A nanobody against a helical face of glutaredoxin

A tyrosine projects from a helix of the glutaredoxin of Desulfomonile tiedjei, its aromatic ring surrounded by alanine, leucine and glutamate residues. This face is the site for a 124-residue nanobody. All structures and outcomes described here are computational predictions, and none has been checked by experiment.

Target sequence: MTYLFTKAGCGKCEWVKSHVDLNSVKDLTVLQLDQENTEALALLAYYECVSLSEKQLPILVSESDEVITGAGHIRKYLESNCKEN

Starting nanobody: QVQLVESGGGLVQAGDSLTLSCAASGRTSSPDLMGWFRQHPGKEREFVASIPSGDRSPYYADSVKGRFTISRDDVKNMVYLQMNSLKPEDTAVYYCAALYFYSPYGRGGHDFYWGQGTQVTVSS

This is the structural model for those sequences.
Amino acid sequence: MTYLFTKAGCGKCEWVKSHVDLNSVKDLTVLQLDQENTEALALLAYYECVSLSEKQLPILVSESDEVITGAGHIRKYLESNCKEN
Amino acid sequence: QVQLVESGGGLVQAGDSLTLSCAASGRTSSPDLMGWFRQHPGKEREFVASIPSGDRSPYYADSVKGRFTISRDDVKNMVYLQMNSLKPEDTAVYYCAALYFYSPYGRGGHDFYWGQGTQVTVSS
């Protein structure tokens, strides 16, 4: 399971969503931090990224537990993990 | 069918200490993560502290680091939050939470559970 953490009003989050069809990405769960999303916060805590998420979004956590930041790096990761035809 | 039950909340004075407890039941395995969240009046829930299973270290929100200590007892499936040097801004409902991953190595999804909460009130 790959996790992508976002929130409303995040320009870099919208940039990623506009450049990648997220529905085409294999085993992706998109989590928004707004609206009391305690589940998203618990996952961020497990990966020790709560403080990071206050400074930088989006954040991607790969299936191998690798934390990836930066909209360009996240886009490249997502593009290389699309569902097969 | 996991149930999380918090206890130990109450009314205290600024500078006092309190210990919260949370019991997890409904599974024989220990959670991959246990932790505490809190909700101030009129605000969204925020992260307080967490402790993963195994030998990984506890993780704390900046606002509580040095004052709060989280620990767990996997034999009893309990998590504890020792709160020292309490401040009025620590007044909140405190919720215990647990994560269970379906598969090692992050290949599966997860289950997430939280309790009903326990009130902590710190008067000045």

Residues are numbered sequentially along each chain, not by an antibody convention. In the starting model, the nanobody's Leu33, Arg56 and Phe101 surround that tyrosine, the target's Tyr46, while framework residues Phe37 and Phe47 cover the neighbouring surface. Every mutation is in the nanobody, and each mutant is compared with the template, the best design up to that point.

1. The CDR3 mutation p.Leu99Thr is predicted to impair binding severely. Leu99 rests against the target's Ala42 and Leu43, whereas the threonine mutant cannot be placed reliably on the target at all. A shorter, more polar side chain probably fails to cover this hydrophobic patch.

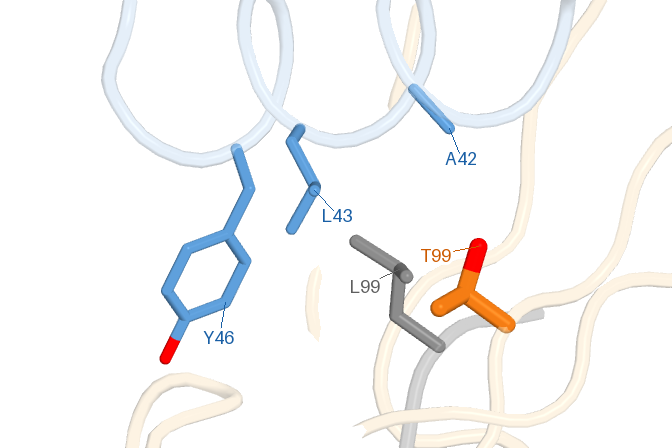
The p.Leu99Thr mutation beside target Ala42, Leu43 and Tyr46, with the old side chain in gray, the new one in orange and target residues in blue. The close-ups each come from a single predicted structure, whose polar contacts are dashed; only those that persist from model to model count as bonds in the text.

2. With p.Leu33Met in CDR1, predicted binding is essentially unchanged. Leucine meets only the target's Tyr46, while flexible methionine also reaches Ala42 and Ala45. Elsewhere, the nanobody's Arg45 gains contact with target Thr38, and its Gly106 loses a backbone hydrogen bond to target Met1. The wider reach brings no net benefit, and leucine stays.

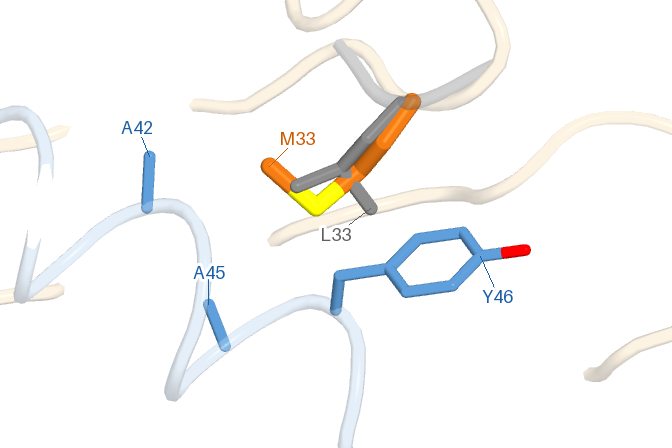
The p.Leu33Met mutation with target Ala42, Ala45 and Tyr46.

3. Together, p.Ser30Ile in CDR1 and p.Ser57Gly in CDR2 are predicted to improve binding, and this mutant becomes the template. Position 30 makes no lasting contact in either form, position 57 only grazes the target's Glu48, and the nanobody's Gly106 loses its bond to target Met1. These contacts do not explain the gain. Glycine may ease the loop's conformation, but neither mutation is tested alone.

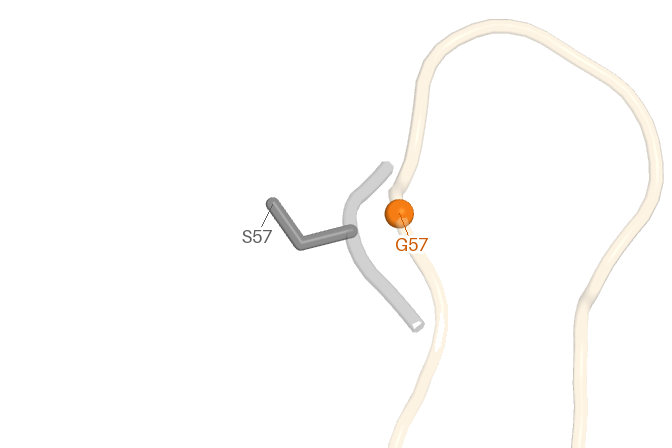
The p.Ser57Gly mutation, with no target residue near enough to show.

4. The mutation p.Phe112Arg in CDR3 is predicted to impair binding. Phenylalanine lies across the target's Thr38, Glu39 and Ala42; arginine keeps the first two but forms no salt bridge with the glutamate. The nanobody's Phe37 also loses Thr38 and Ala42, although its Trp114 picks up Thr38. Nonpolar cover seems to matter more here than an opposite charge.

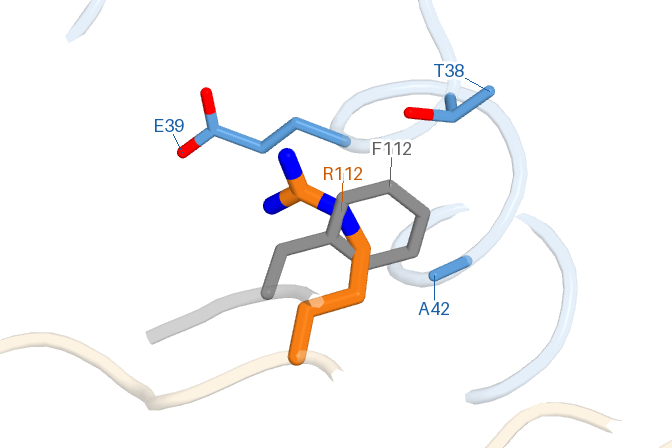
The p.Phe112Arg mutation with target Thr38, Glu39 and Ala42.

5. Introducing p.Ser50Glu into CDR2 is predicted to impair binding sharply. The small serine just brushes the target's Ala45, and with glutamate no dependable complex emerges. There is probably neither room nor a partner for a carboxylate so close to the helix.

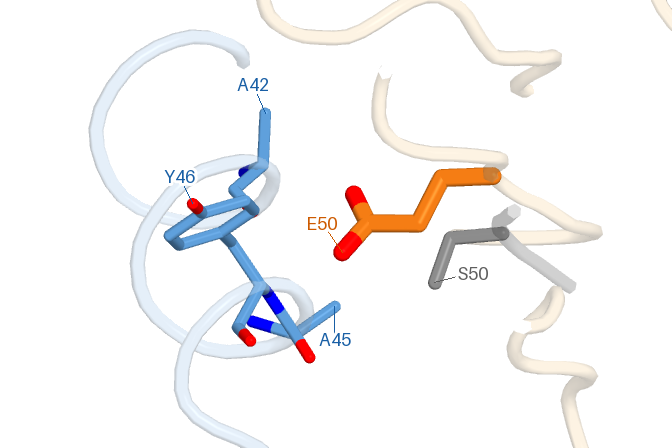
The p.Ser50Glu mutation with target Ala42, Ala45 and Tyr46.

6. Combining p.Leu33Tyr with p.His110Asn in CDR3 is predicted to impair binding greatly. In the template, His110 hydrogen-bonds to the target's Tyr3 and Glu39 and lies against Leu43. The mutant sits differently: Tyr33 leaves the target's Tyr46 for Trp15 and His19, and Asn110 moves to target Ala71, Gly72 and His73. These new contacts reflect a displaced nanobody, and either mutation could be responsible.

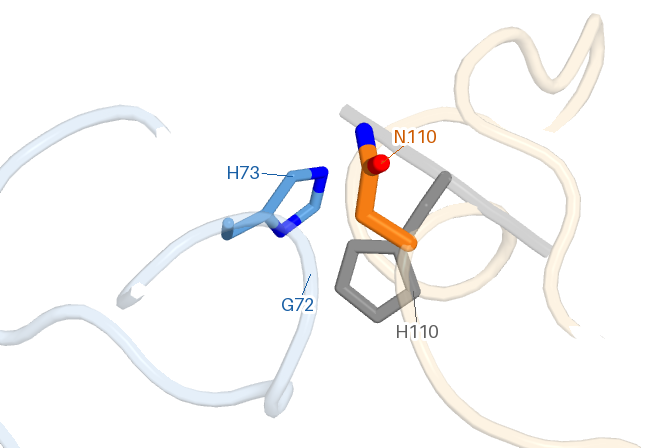
The p.His110Asn mutation near target Gly72 and His73, with the template superimposed on the mutant's pose.

7. The pair p.Tyr59Lys in CDR2 and p.Arg107Phe in CDR3 is predicted to impair binding substantially. Tyr59 spans the target's Ala45, Glu48 and Val50 and hydrogen-bonds to the backbone of Glu48, Val50 and Ser51. Lysine retains only Glu48, now through a salt bridge. Position 107 is marginal to the interface before and after, so losing the tyrosine's ring and hydrogen bonds is the likelier cause.

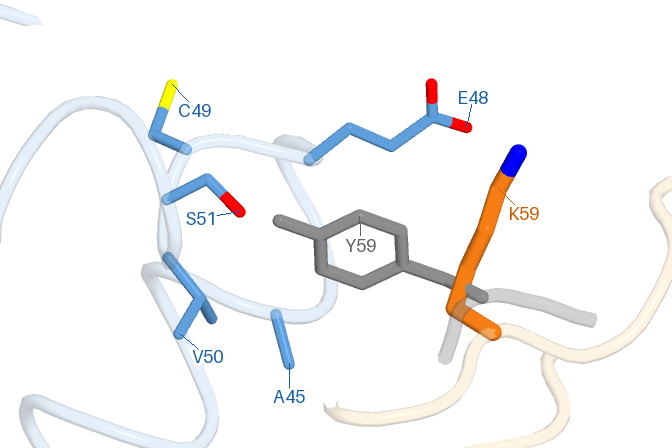
The p.Tyr59Lys mutation with target Ala45, Glu48, Val50 and Ser51.

8. A mutant carrying p.Leu33Ile and p.Phe112Asn is predicted to have severely impaired binding. It finds no trustworthy position, so nothing can be said of what replaces the contacts of Leu33 with target Tyr46 and of Phe112 with target Thr38, Glu39 and Ala42. Polar asparagine may cover the helix poorly, as arginine seems to, but isoleucine's branching near the backbone could also contribute.

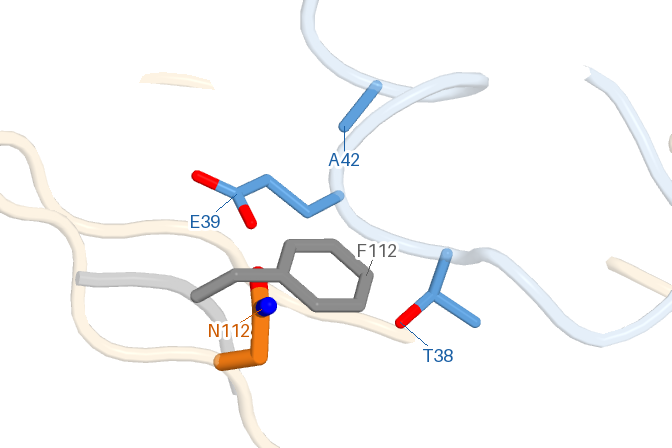
The p.Phe112Asn mutation with target Thr38, Glu39 and Ala42.

9. The mutations p.Asp32Lys in CDR1 and p.Arg107His leave predicted binding about where it was. Residue 32 skims the target's Tyr46 whichever charge it bears. His107 exchanges arginine's faint contacts with target Met1 and Glu63 for a hydrogen bond to Asp27. Both positions appear peripheral, and neither mutation is kept.

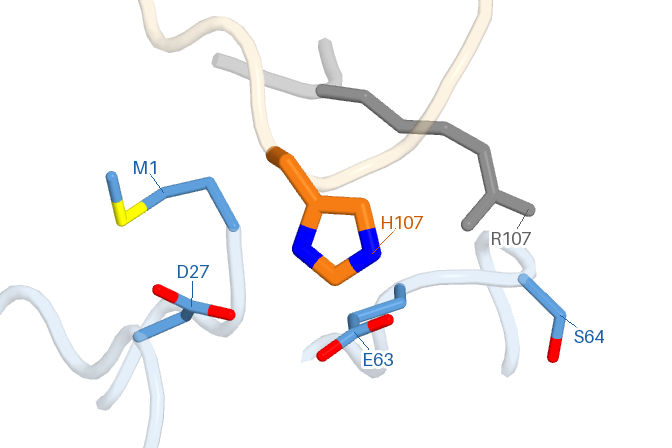
The p.Arg107His mutation with target Met1, Asp27, Glu63 and Ser64.

10. The CDR3 mutation p.Pro104Tyr is predicted to improve binding and joins the template. Neither proline nor tyrosine holds a persistent contact with the target, so the interface offers no direct explanation. Replacing the rigid proline may let the loop present its other residues more favourably.

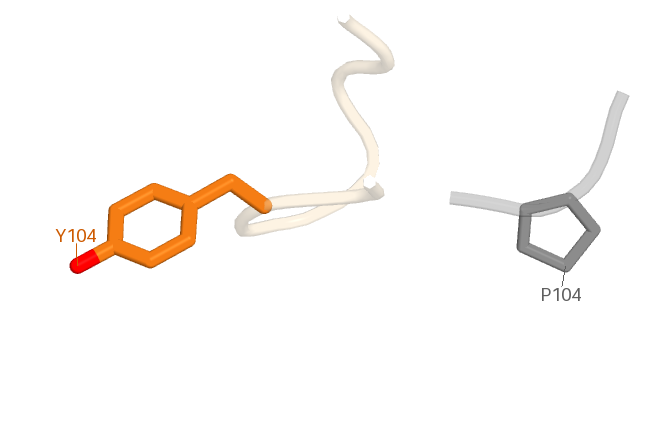
The p.Pro104Tyr mutation, with the template superimposed on the mutant's pose and no target residue near enough to show.

11. Pairing p.Leu33Trp with p.Phe101Ala in CDR3 is predicted to impair binding. Tryptophan keeps the target's Tyr46 and adds Ala45, but alanine gives up phenylalanine's hold on Leu43 and scarcely reaches Tyr46. The nanobody's Arg56 also loses its hydrogen bond to the Tyr46 backbone. A ring added on one side of the tyrosine apparently does not replace the ring removed from another.

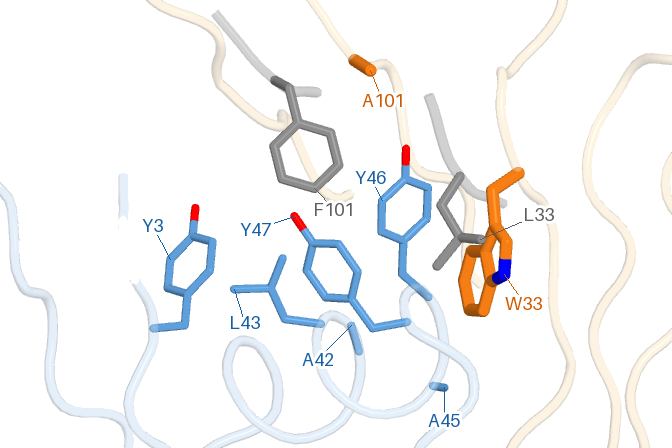
The p.Leu33Trp and p.Phe101Ala mutations around target Ala42, Leu43, Ala45 and Tyr46.

12. With p.Leu33Val and p.Phe101Leu, the predicted impairment of binding is large. Val33 touches the target's Ala42 and Tyr46, while Leu101 keeps Tyr46 but loses Leu43. The nanobody's Phe37 parts from target Leu41 and Ala42, and its Arg45 loses a salt bridge to target Glu36. Hydrophobicity alone seems insufficient, and shape probably matters at one or both positions.

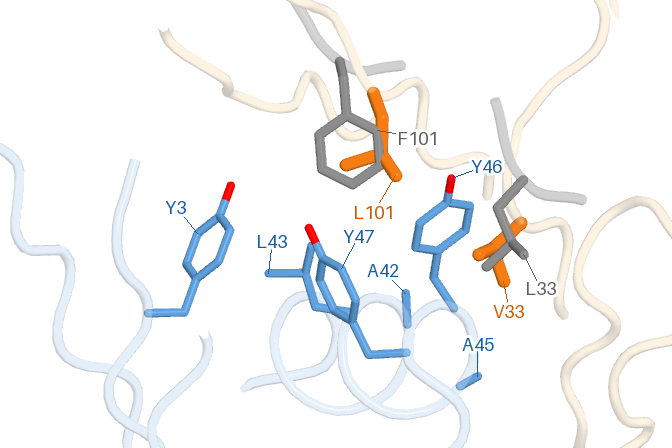
The p.Leu33Val and p.Phe101Leu mutations around target Ala42, Leu43, Tyr46 and Tyr47.

13. The mutation p.Gly57Arg makes no appreciable difference to predicted binding. Arginine forms a salt bridge with the target's Glu48, which glycine hardly approaches, and the neighbouring Arg56 gains a hydrogen bond to target Tyr46. An exposed ion pair may do little more than repay the cost of shedding water and fixing a long side chain. Glycine remains.

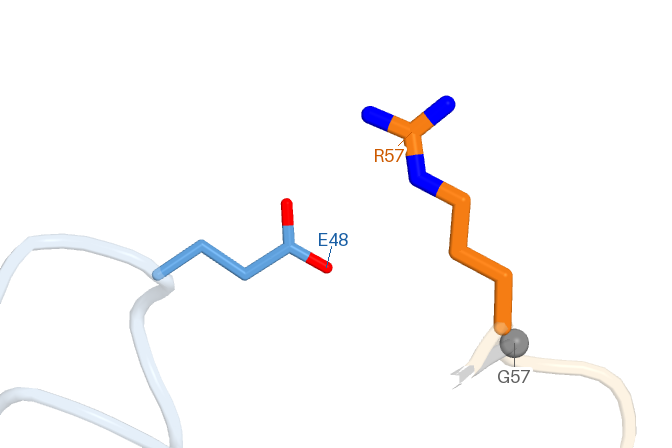
The p.Gly57Arg mutation with target Glu48.

14. The combination of p.Pro52Ile in CDR2 and p.Leu99Asp is predicted to impair binding drastically. The template sets Pro52 against the target's Tyr46 and Leu99 against Ala42 and Leu43; the mutant yields no credible arrangement. Burying a carboxylate on that patch should be costly, in keeping with the threonine result, though the share due to Ile52 is unknown.

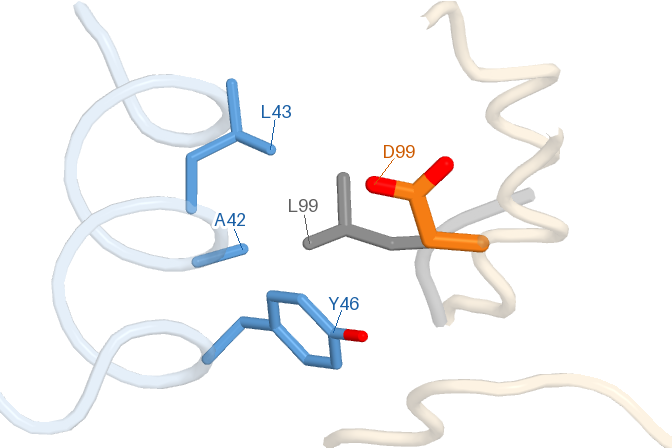
The p.Leu99Asp mutation with target Ala42, Leu43 and Tyr46.

15. Made together, p.Ser50His and p.Leu99Lys are predicted to impair binding severely. The model cannot settle on a complex. Histidine adds bulk beside the target's Ala45, and lysine brings charge to Ala42 and Leu43. Either might suffice, since both positions prove sensitive when changed singly.

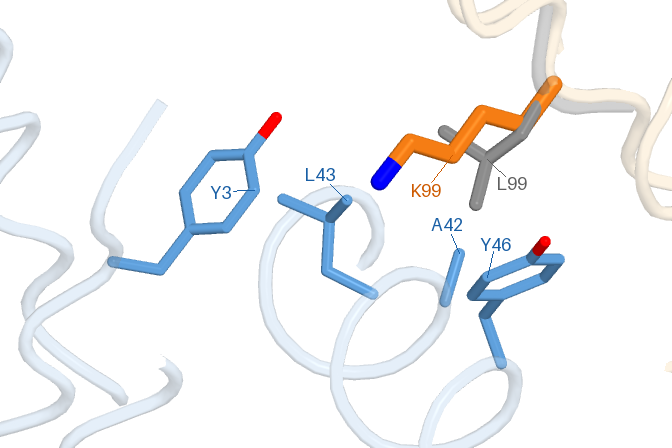
The p.Leu99Lys mutation near target Tyr3, Ala42, Leu43 and Tyr46, with the mutant superimposed on the template's pose.

16. The mutant with p.Asp32Thr and p.His110Asn is predicted to have impaired binding. Thr32 makes fuller contact with the target's Tyr46. Asn110 preserves the hydrogen bonds to target Tyr3 and Glu39 but loses histidine's close fit against them and Leu43, and the nanobody's Leu99 slips off target Ala42. The ring probably contributes beyond its hydrogen bonds, although the two mutations are not separated.

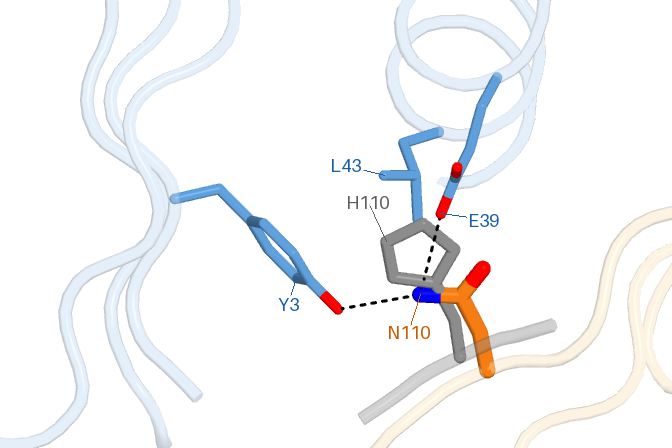
The p.His110Asn mutation with target Tyr3, Glu39 and Leu43.

17. On its own, p.Leu33His is predicted to impair binding. Histidine retains the target's Tyr46, adds Ala45 and hydrogen-bonds to the backbone of Ala42, so no lost contact explains the result. A rigid, polar ring may be costly to bury where flexible, nonpolar methionine is tolerated.

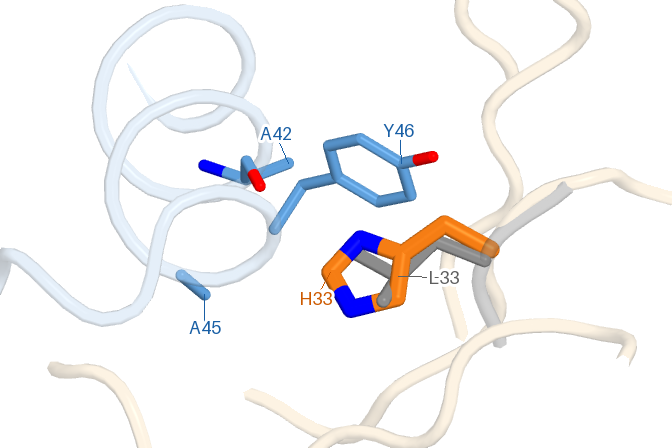
The p.Leu33His mutation with target Ala42, Ala45 and Tyr46.

18. Jointly, p.Leu33Gly and p.Phe112Leu are predicted to improve binding, and both are kept. Gly33 all but abandons the target's Tyr46, and Leu112 keeps Glu39 and Ala42 while releasing Thr38. The nanobody's Phe37 trades target Thr38 for Ala45, and its Ser50 gains a hydrogen bond to the Ala45 backbone, though its Arg45 loses the salt bridge to target Glu36. Two smaller residues may let the helix seat more closely, but neither can be credited alone.

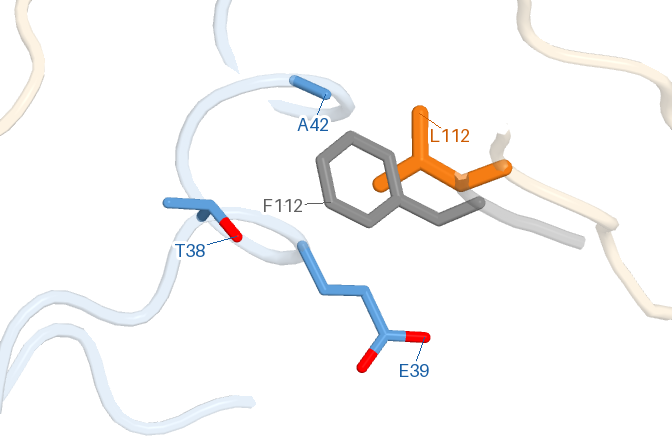
The p.Phe112Leu mutation with target Thr38, Glu39 and Ala42.

This last mutant is the best overall. It carries p.Ser30Ile, p.Leu33Gly, p.Ser57Gly, p.Pro104Tyr and p.Phe112Leu, has a confidently modelled interface, and is predicted to bind far better than the starting nanobody.

Final nanobody: QVQLVESGGGLVQAGDSLTLSCAASGRTSIPDGMGWFRQHPGKEREFVASIPSGDRGPYYADSVKGRFTISRDDVKNMVYLQMNSLKPEDTAVYYCAALYFYSYYGRGGHDLYWGQGTQVTVSS

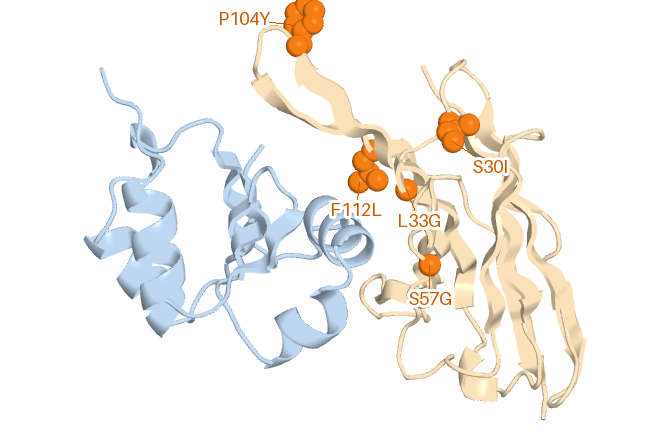
The final complex, with the target in pale blue, the nanobody in pale orange and the side chains that differ from the start as orange spheres.

Against this target, the predictions favour nonpolar cover of the helix from Ala42 to Tyr46, edged with hydrogen bonds. The nanobody's Leu99 lies on target Leu43 and Tyr46, and its Phe101 on both of these as well as Tyr3 and Tyr47. Framework Phe37 and Phe47, never varied, cover target Leu41, Ala42, Ala45 and Val50. At the edges, the favoured residues combine a ring with hydrogen bonding: Tyr59 toward the backbone of target Val50 and Ser51, and His110 toward target Tyr3 and Glu39. The nanobody's Arg56, also never varied, links the Tyr46 backbone with Glu48.

The models also favour a small serine at nanobody position 50 and a nonpolar residue at 112, where leucine does well when paired with glycine at 33. Glycine at 57, introduced with isoleucine at 30, and tyrosine at 104 accompany gains that direct contacts do not explain. The changes to avoid, on these predictions, are polar or charged residues at 99 and 112, bulk or charge at 50, rings at 33, and removal of the rings at 59, 101 and 110, though several of these rest on paired mutations. Extra salt bridges to the target's Glu48 bring no predicted advantage.